User: The target is a DUF5615 domain-containing protein from a Chloroflexota bacterium, possibly just one domain of it: MNIFVDENVPLQIVALLRAEGYQVEYVMRQVEDRIILENAYKQRALLITSDKDFERLVLDERKPTAGILLLRVSRTIPIRDRAKILVDVLKHRKNELQGAFTTLTEAIIDIRRPLP

The starting design is a 91-residue minibinder: QERYRAPPAIVPFVDSKGEEREVILLFRYPADSGAEKDYEEFYRLLREAAYKDGPKALKEVAEKIIKKVENNPSQKEIVKTLKKLLKEVLN

Folding the sequences together gives this model.
């Protein structure tokens, strides 16, 4: 599974994803969200982000995606535990994440599938 | 911590745009607290509302559960989860 991570995701989480064997590309802040989304789709990569603007692009504007995971786990949770929550979802719900707009918190996993 | 449970409550529904949505609620509670019986009832009510009547009914049931138990300290994690459901999913 190829993963794009935007710059708002802590680098310690990126390191833990790579340690789990994921191919992770880190995307710089000055790239527009539309371009990030397009590039992730071209590579069939899951986009992990904390930027809610991707919701509008995928769900309202119907832009194509291989999947978006909006990371909204509380910052009061230690970064190691936040990373564990993320890795657990990637391992156990991989098929549900494909093509979906998923919001992940410590209490809720919200999986949305726009109609083609 | 080993004494805590967080079983998934899987609530699929079709949203107001006609699109498929699946919300997985992680209701955290102490294993021996008696909260398991309440969790099972609340999950059943939420799932039934979503299946039969969709997101509006799901919202109404979540609000009723919150009002019923908001003053009970043993249910505070369930209330937090339902408030997140209302804010993040059913707003």
């Amino acid at each position: 599974m190829n993963i794009f991570v935007d710059e708002n995701v802590p680098l310690q989480i990126v390191a833990l994803l790579r340690a789990e064997g994921y191919q992770v590309e880190y995307v710089m802040r000055q790239v527009e969200d539309r371009i990030i989304l397009e590039n992730a789709y071209k590579q069939r990569a899951l986009l992990i982000t904390s930027d809610k603007d991707f919701e509008r692009l995928v769900l309202d504007e119907r832009k194509p995606t291989a999947g978006i995971l909006l990371l909204r786990v509380s910052r009061t949770i230690p970064i190691r535990d936040r990373a564990k929550i993320l890795v657990d979802v990637l391992k156990h719900r991989k098929n549900e994440l494909q093509g979906a707009f998923t919001t992940l918190t410590e209490a809720i996993i919200d999986i949305r599938r726009p109609l083609p | 911590q080993e004494r805590y449970r967080a079983p998934p409550a899987i609530v699929p529904f079709v949203d107001s745009k006609g699109e498929e949505r699946e919300v997985i609620l992680l209701f955290r509670y102490p294993a021996d607290s008696g909260a398991e019986k309440d969790y099972e009832e609340f999950y059943r009510l939420l799932r039934e509302a979503a299946y039969k009547d969709g997101p509006k009914a799901l919202k109404e049931v979540a609000e009723k559960i919150i009002k019923k138990v908001e003053n009970n300290p043993s249910q505070k994690e369930i209330v937090k989860t339902l408030k997140k459901l209302l804010k993040e999913v059913l707003n």

Where do they meet?

Model: The binder's second strand pairs with the target's strand running from I108 to R113, and its third helix lies against target T105, A107 and I108. Binder K17, E19, R21 and E88 form salt bridges with target D60, R62, D110 and R72, respectively. All structures and outcomes here come from computer predictions, with nothing measured in the lab.

User: Calling the best design so far the parent, what does K17Q+G18N do to the binder?

Model: It is expected to hurt. Q17 lacks the charge for lysine's salt bridge with target D60. N18 gains a backbone hydrogen bond with target L115, but neighbouring E19 loses its bridge to target R62 and its packing on P114 and L115, pairing with R112 instead. Either replacement could be responsible.

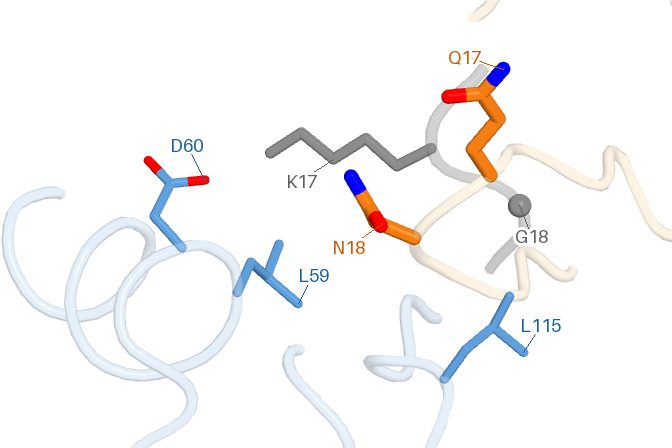
K17Q+G18N near target L59, D60 and L115, with old side chains gray, new ones orange and target residues blue. Here and below, any dashes link polar atoms that lie close in one sampled model; the text counts only contacts that most of the models share.

User: What about I66K+T81V?

Model: Predicted binding is improved, and this becomes the parent. Position 66, in the second helix, has no lasting target contact with either side chain. In the third helix, T81 rests on target A107, whereas V81 only grazes A107 and I108. Binder K84 gains packing on A107, while L25 loosens from I108. These small shifts do not clearly explain the gain.

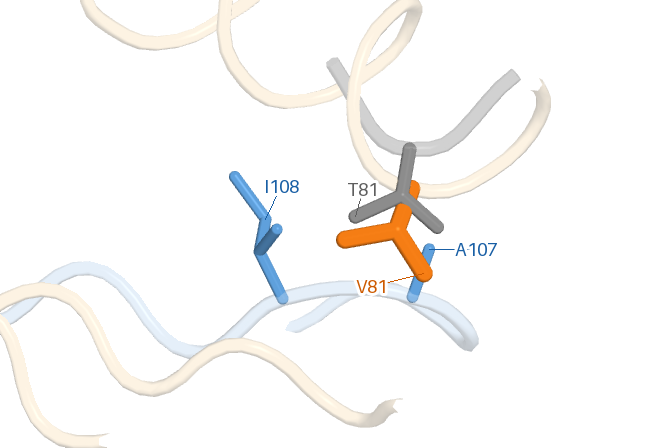
T81V beside target A107 and I108.

User: How does E20A+R21L fare?

Model: It is predicted to be very harmful, and no reliable binding pose emerges. In the parent, E20 pairs through its backbone with target R113, while R21 bridges to target D110 and lies against R112. Leucine cannot make that salt bridge, a plausible cause, though both replacements arrive together.

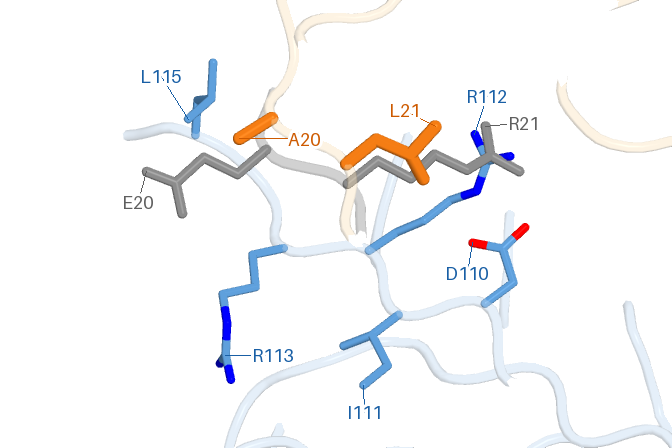
E20A+R21L with target D110 to R113 and L115.

User: And G18F+E20Q?

Model: The modelled interaction gets weaker. Q20 keeps the backbone bond to target R113, and F18 adds one to target L115. Yet binder E19 again loses target R62 and P114, which suggests that replacing the flexible glycine unsettles its neighbour.

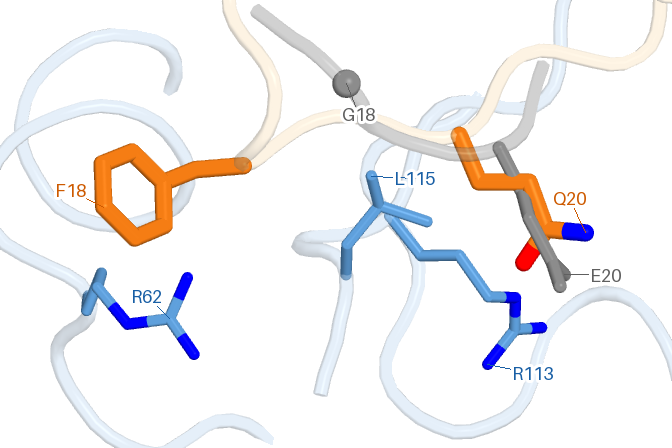
G18F+E20Q near target R62, R113 and L115.

User: What happens with E22L+V89A?

Model: Predicted binding is reduced. L22 removes a negative charge near target E96 and packs on I111 with the backbone bond intact, all of which looks favorable. In the third helix, however, the smaller A89 hardly reaches target D110, where valine packs. That loss may matter, but the step cannot separate the two.

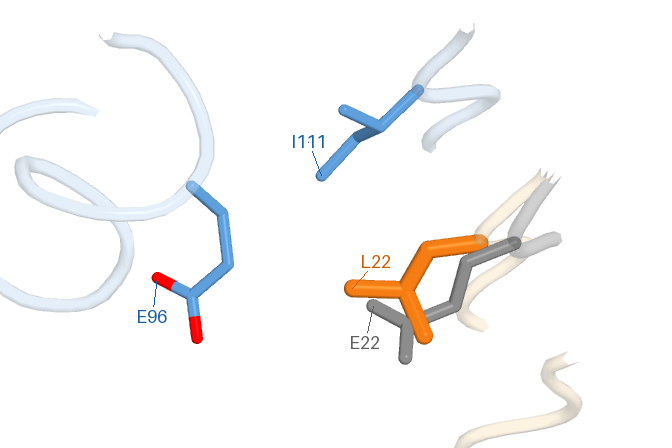
E22L beside target E96 and I111.

User: Suppose the step is R21Y+V81M?

Model: The modelled interaction gets much weaker. Y21 gives up the bridge to target D110 and lies against L59 and R112 to P114, while M81 packs on target A107. The pose shifts, and binder E20 pairs with target L115 instead of R113. The new packing apparently cannot make up for the disturbed strand pairing.

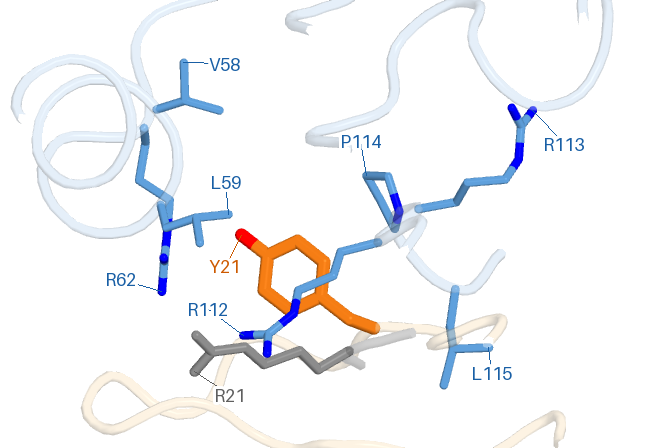
R21Y near target L59, R62 and R112 to L115, with the old binder laid onto the new pose.

User: What is the outlook for G18V+R21N?

Model: This is expected to hurt badly, leaving no dependable pose. G18 only brushes target L115 in the parent, but the short, neutral asparagine at 21 cannot reproduce arginine's bridge to target D110. Losing R21 is the likelier cause.

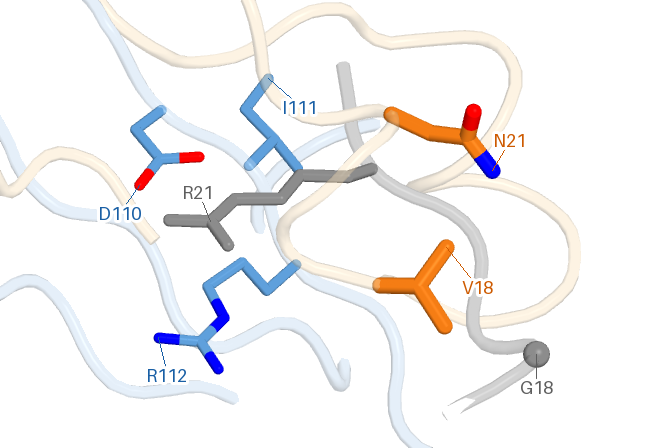
G18V+R21N laid onto the parent's pose, with target D110, I111 and R112.

User: How about E20Y+I24Y?

Model: The pair is predicted to be harmful. Both strand positions keep their backbone bonds, to target R113 and I109 respectively. Y24 retains isoleucine's packing on target R93 and I109 and also reaches I111, and binder E22 no longer sits close to target E96. The contacts offer no clear reason for the decline.

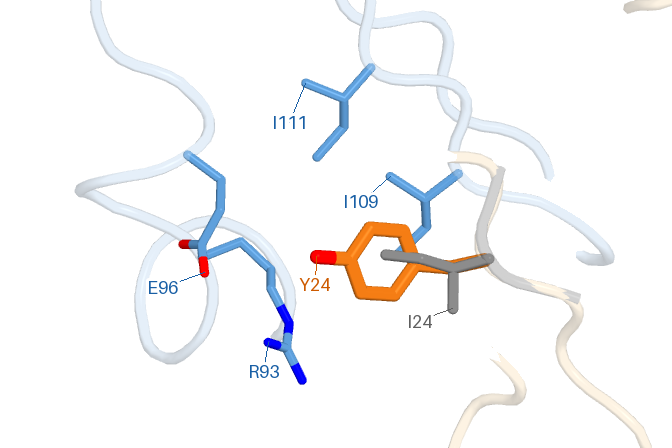
I24Y among target R93, E96, I109 and I111.

User: What does K84R+L85V do?

Model: Predicted binding is essentially unchanged, so the parent stays. R84 keeps lysine's packing on target A107 and I108, and adds T105, a salt bridge with E106 and a hydrogen bond to the R72 backbone. It also brings positive charge near R72, and binder V89 leaves target D110, so gains and costs may cancel. V85, like leucine, just skims target I108.

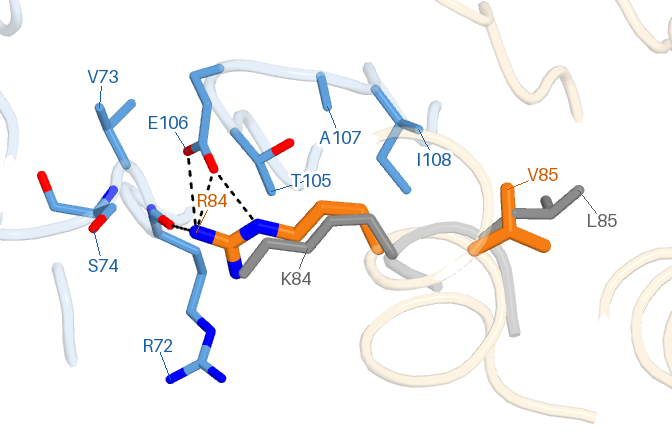
K84R+L85V near target R72 to S74 and T105 to I108.

User: And I24L+E88K?

Model: Predicted binding is sharply reduced. L24 keeps isoleucine's contacts and adds target I111, but K88 reverses the charge that pairs with target R72. The backbone bond from binder E20 to target R113 also goes, as does packing by E19 on target P114 and by V89 on target D110. Charge reversal is a reasonable suspect, though leucine may contribute.

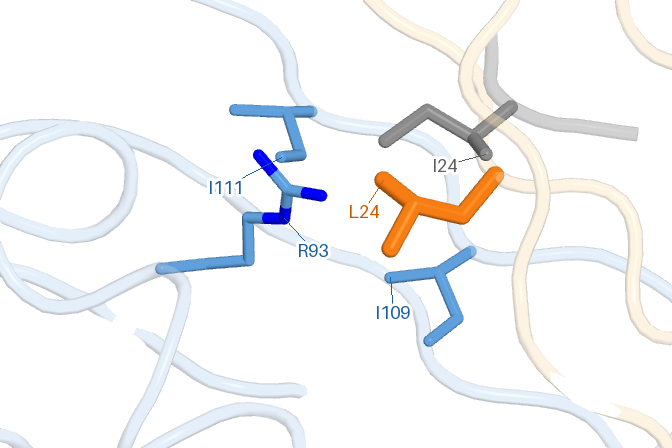
I24L against target R93, I109 and I111.

User: What comes of G18V+E88W?

Model: It is expected to hurt. W88 trades the salt bridge with target R72 for packing on R72, T103 and I108. V18 makes backbone hydrogen bonds to target R62 and L115, but binder K17 loses target D60, and E19 switches from target R62 to R112. The added contacts seem a poor exchange for the original charge pairs.

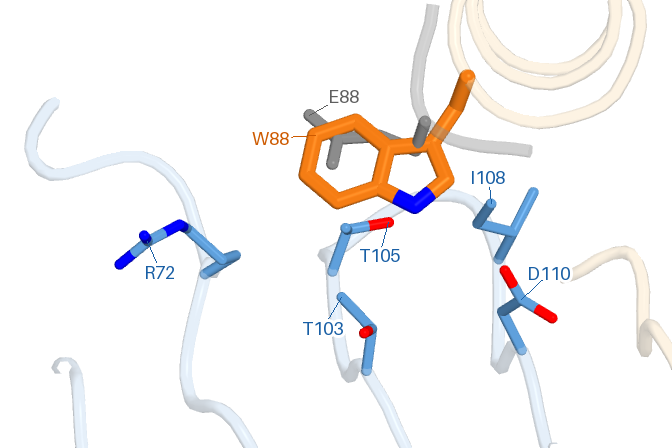
E88W near target R72, T103, T105, I108 and D110.

User: How does E20Y+V23Y turn out?

Model: It is predicted to be strongly harmful. Y20 keeps its backbone bond and adds packing on target R113. V23 sits against target I108, whereas Y23 lies on D110. Swapping a compact hydrophobic contact for a large ring beside R21's salt-bridge partner may be costly, although Y20 could share the blame.

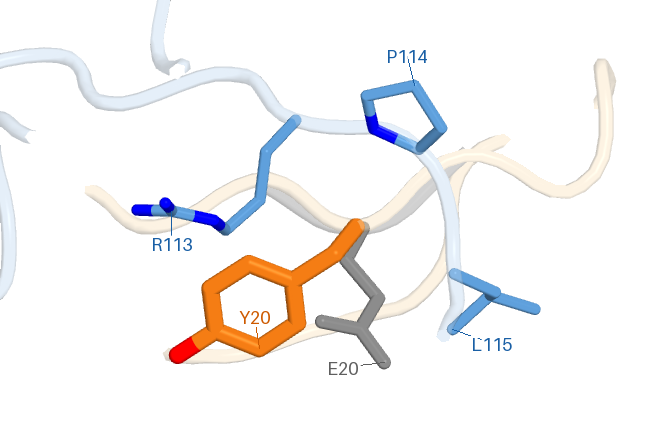
E20Y beside target R113, P114 and L115.

User: What about R21N+V23Y?

Model: The modelled interaction gets far weaker, and the binder finds no convincing placement. This step removes both the arginine that pairs with target D110 and the valine that rests on target I108. Each replacement has already appeared in a step with a large predicted loss, so either might suffice.

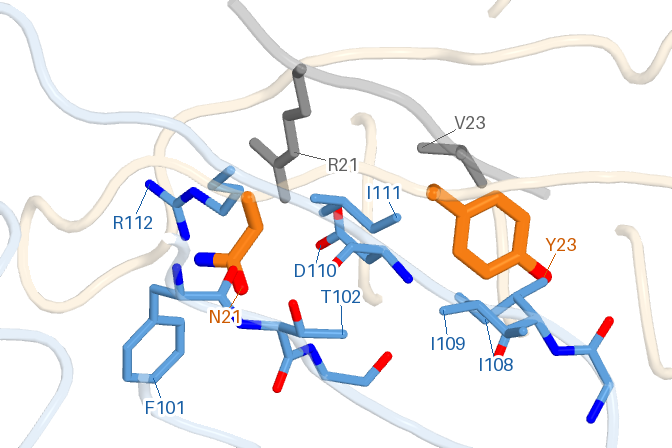
R21N+V23Y laid onto the parent's pose, with target F101 to T103 and A107 to R112.

User: And E22R+L25I?

Model: Predicted binding is greatly reduced. R22 turns a likely repulsion from target E96 into a salt bridge and keeps the backbone bond with I111. I25 still grazes target A107 but loses leucine's light touch on I108. So small a change hardly explains the drop, though isoleucine's branching near the backbone might fit poorly here.

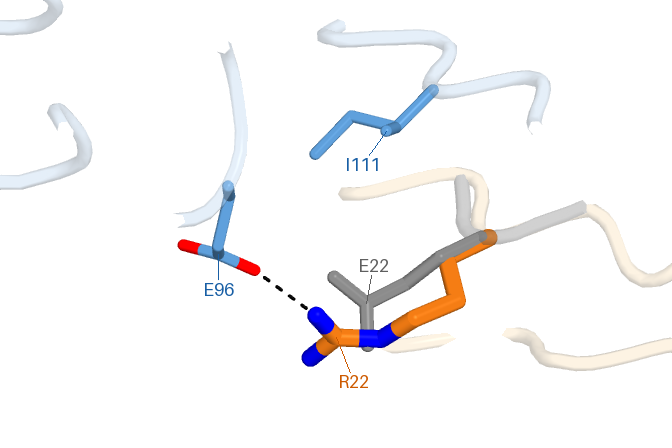
E22R with target E96 and I111.

User: What does K17R+E20D give?

Model: It is predicted to be helpful, and becomes the new parent. R17 keeps the bridge to target D60 and adds packing on L59 and a hydrogen bond to its backbone, despite nearing the like-charged R112. D20 preserves the backbone bond with target R113. Binder D15 now bridges to target R112, and E88 packs on target R72. Arginine's broad, hydrogen-bonding tip plausibly helps, but its share cannot be separated from aspartate's.

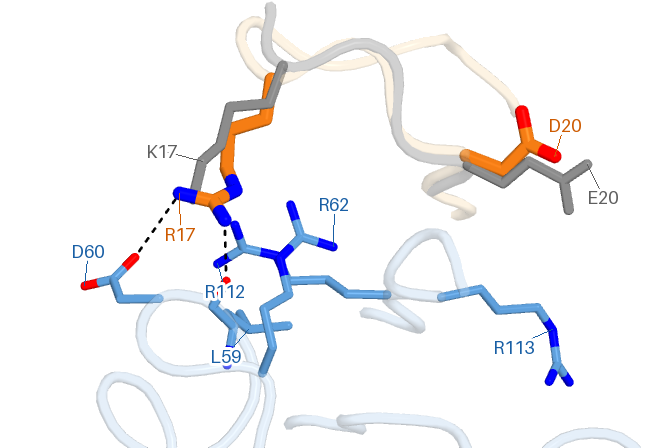
K17R+E20D near target L59, D60, R62, R112 and R113.

User: How does R17E+L26F compare with that parent?

Model: The modelled interaction gets weaker. E17 carries the same charge as target D60 and loses both it and L59, and binder D15 lets go of target R112. F26, just past the strand, keeps the backbone bond to target A107 and packing on A107 and I109, but loses I108. The charge reversal offers the simpler explanation, without clearing phenylalanine.

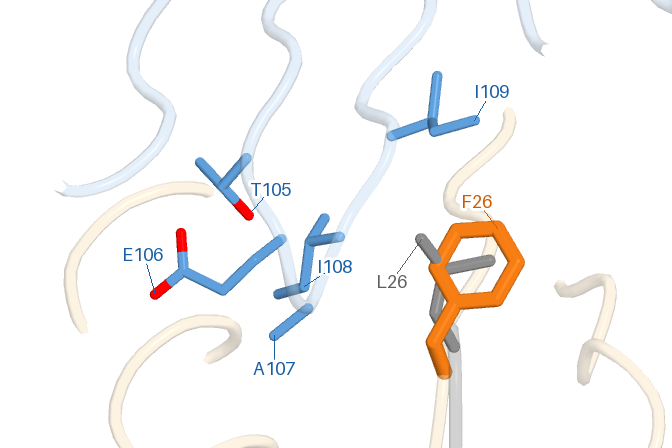
L26F beside target T105 to I109.

User: And R17W+L25I?

Model: This is expected to hurt severely. W17 holds no persistent target contact, so arginine's links to L59 and D60 vanish. I25 again leaves target I108, as do binder L26 and K84. Both steps containing L25I show large predicted losses, which casts suspicion on it, though it never appears alone.

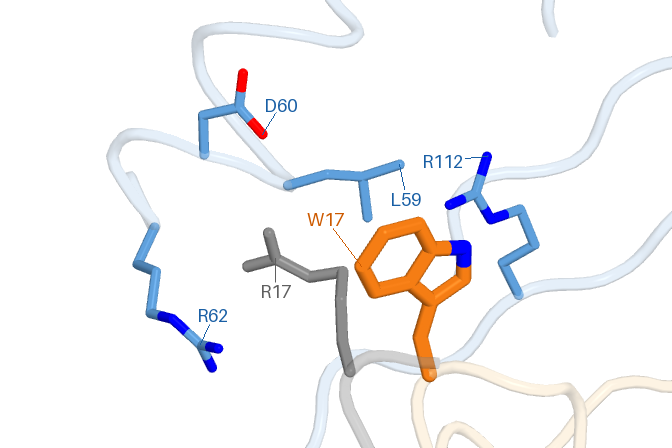
R17W near target L59, D60, R62 and R112.

User: What happens with E19W+E88Y?

Model: Predicted binding is reduced. W19 spreads over target V58, L59, R62 and R112 to P114 and hydrogen-bonds to the L59 backbone, but gives up the salt bridge with R62. Y88 rests on target T105 in place of R72 and I108, and binder D15 loses target R112. Aromatic bulk seems unable to replace acids facing these arginines.

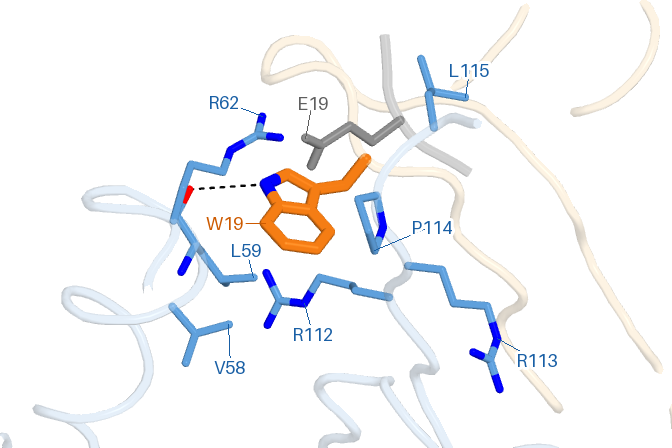
E19W among target V58, L59, R62 and R112 to L115.

User: Which design is best overall?

Model: The one carrying K17R+E20D+I66K+T81V, which has a confidently modelled interface and better predicted binding than the start: QERYRAPPAIVPFVDSRGEDREVILLFRYPADSGAEKDYEEFYRLLREAAYKDGPKALKEVAEKIKKKVENNPSQKEIVKVLKKLLKEVLN

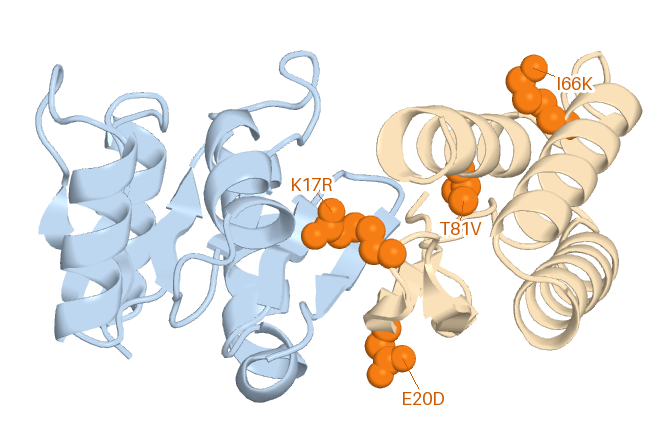
The final complex, with the target pale blue, the binder pale orange and side chains that differ from the start as orange spheres.

User: So what does this target want from a binder?

Model: The predictions favor a paired strand flanked by complementary charges, though every step changes two residues, so individual preferences are inferences. Binder positions 20, 22, 24 and 26 supply backbone bonds to target R113, I111, I109 and A107. The most consistent signal is R21, facing target D110: every step replacing it brings a large predicted loss.

Around that core, the predictions favor a positive residue at binder position 17 for target D60, with arginine in the best design, and acids at 15, 19 and 88 for target R112, R62 and R72. They also favor keeping glycine at 18, a short acid at 20 and the aliphatic V23, I24, L25, L26 and V89, while the third helix tolerates K84R+L85V.

They argue against reversing the paired charges, trading salt bridges for aromatic rings and crowding the strand with bulky side chains. An added contact often comes with weaker predicted binding, so each replacement is best judged by what it does to the whole interface.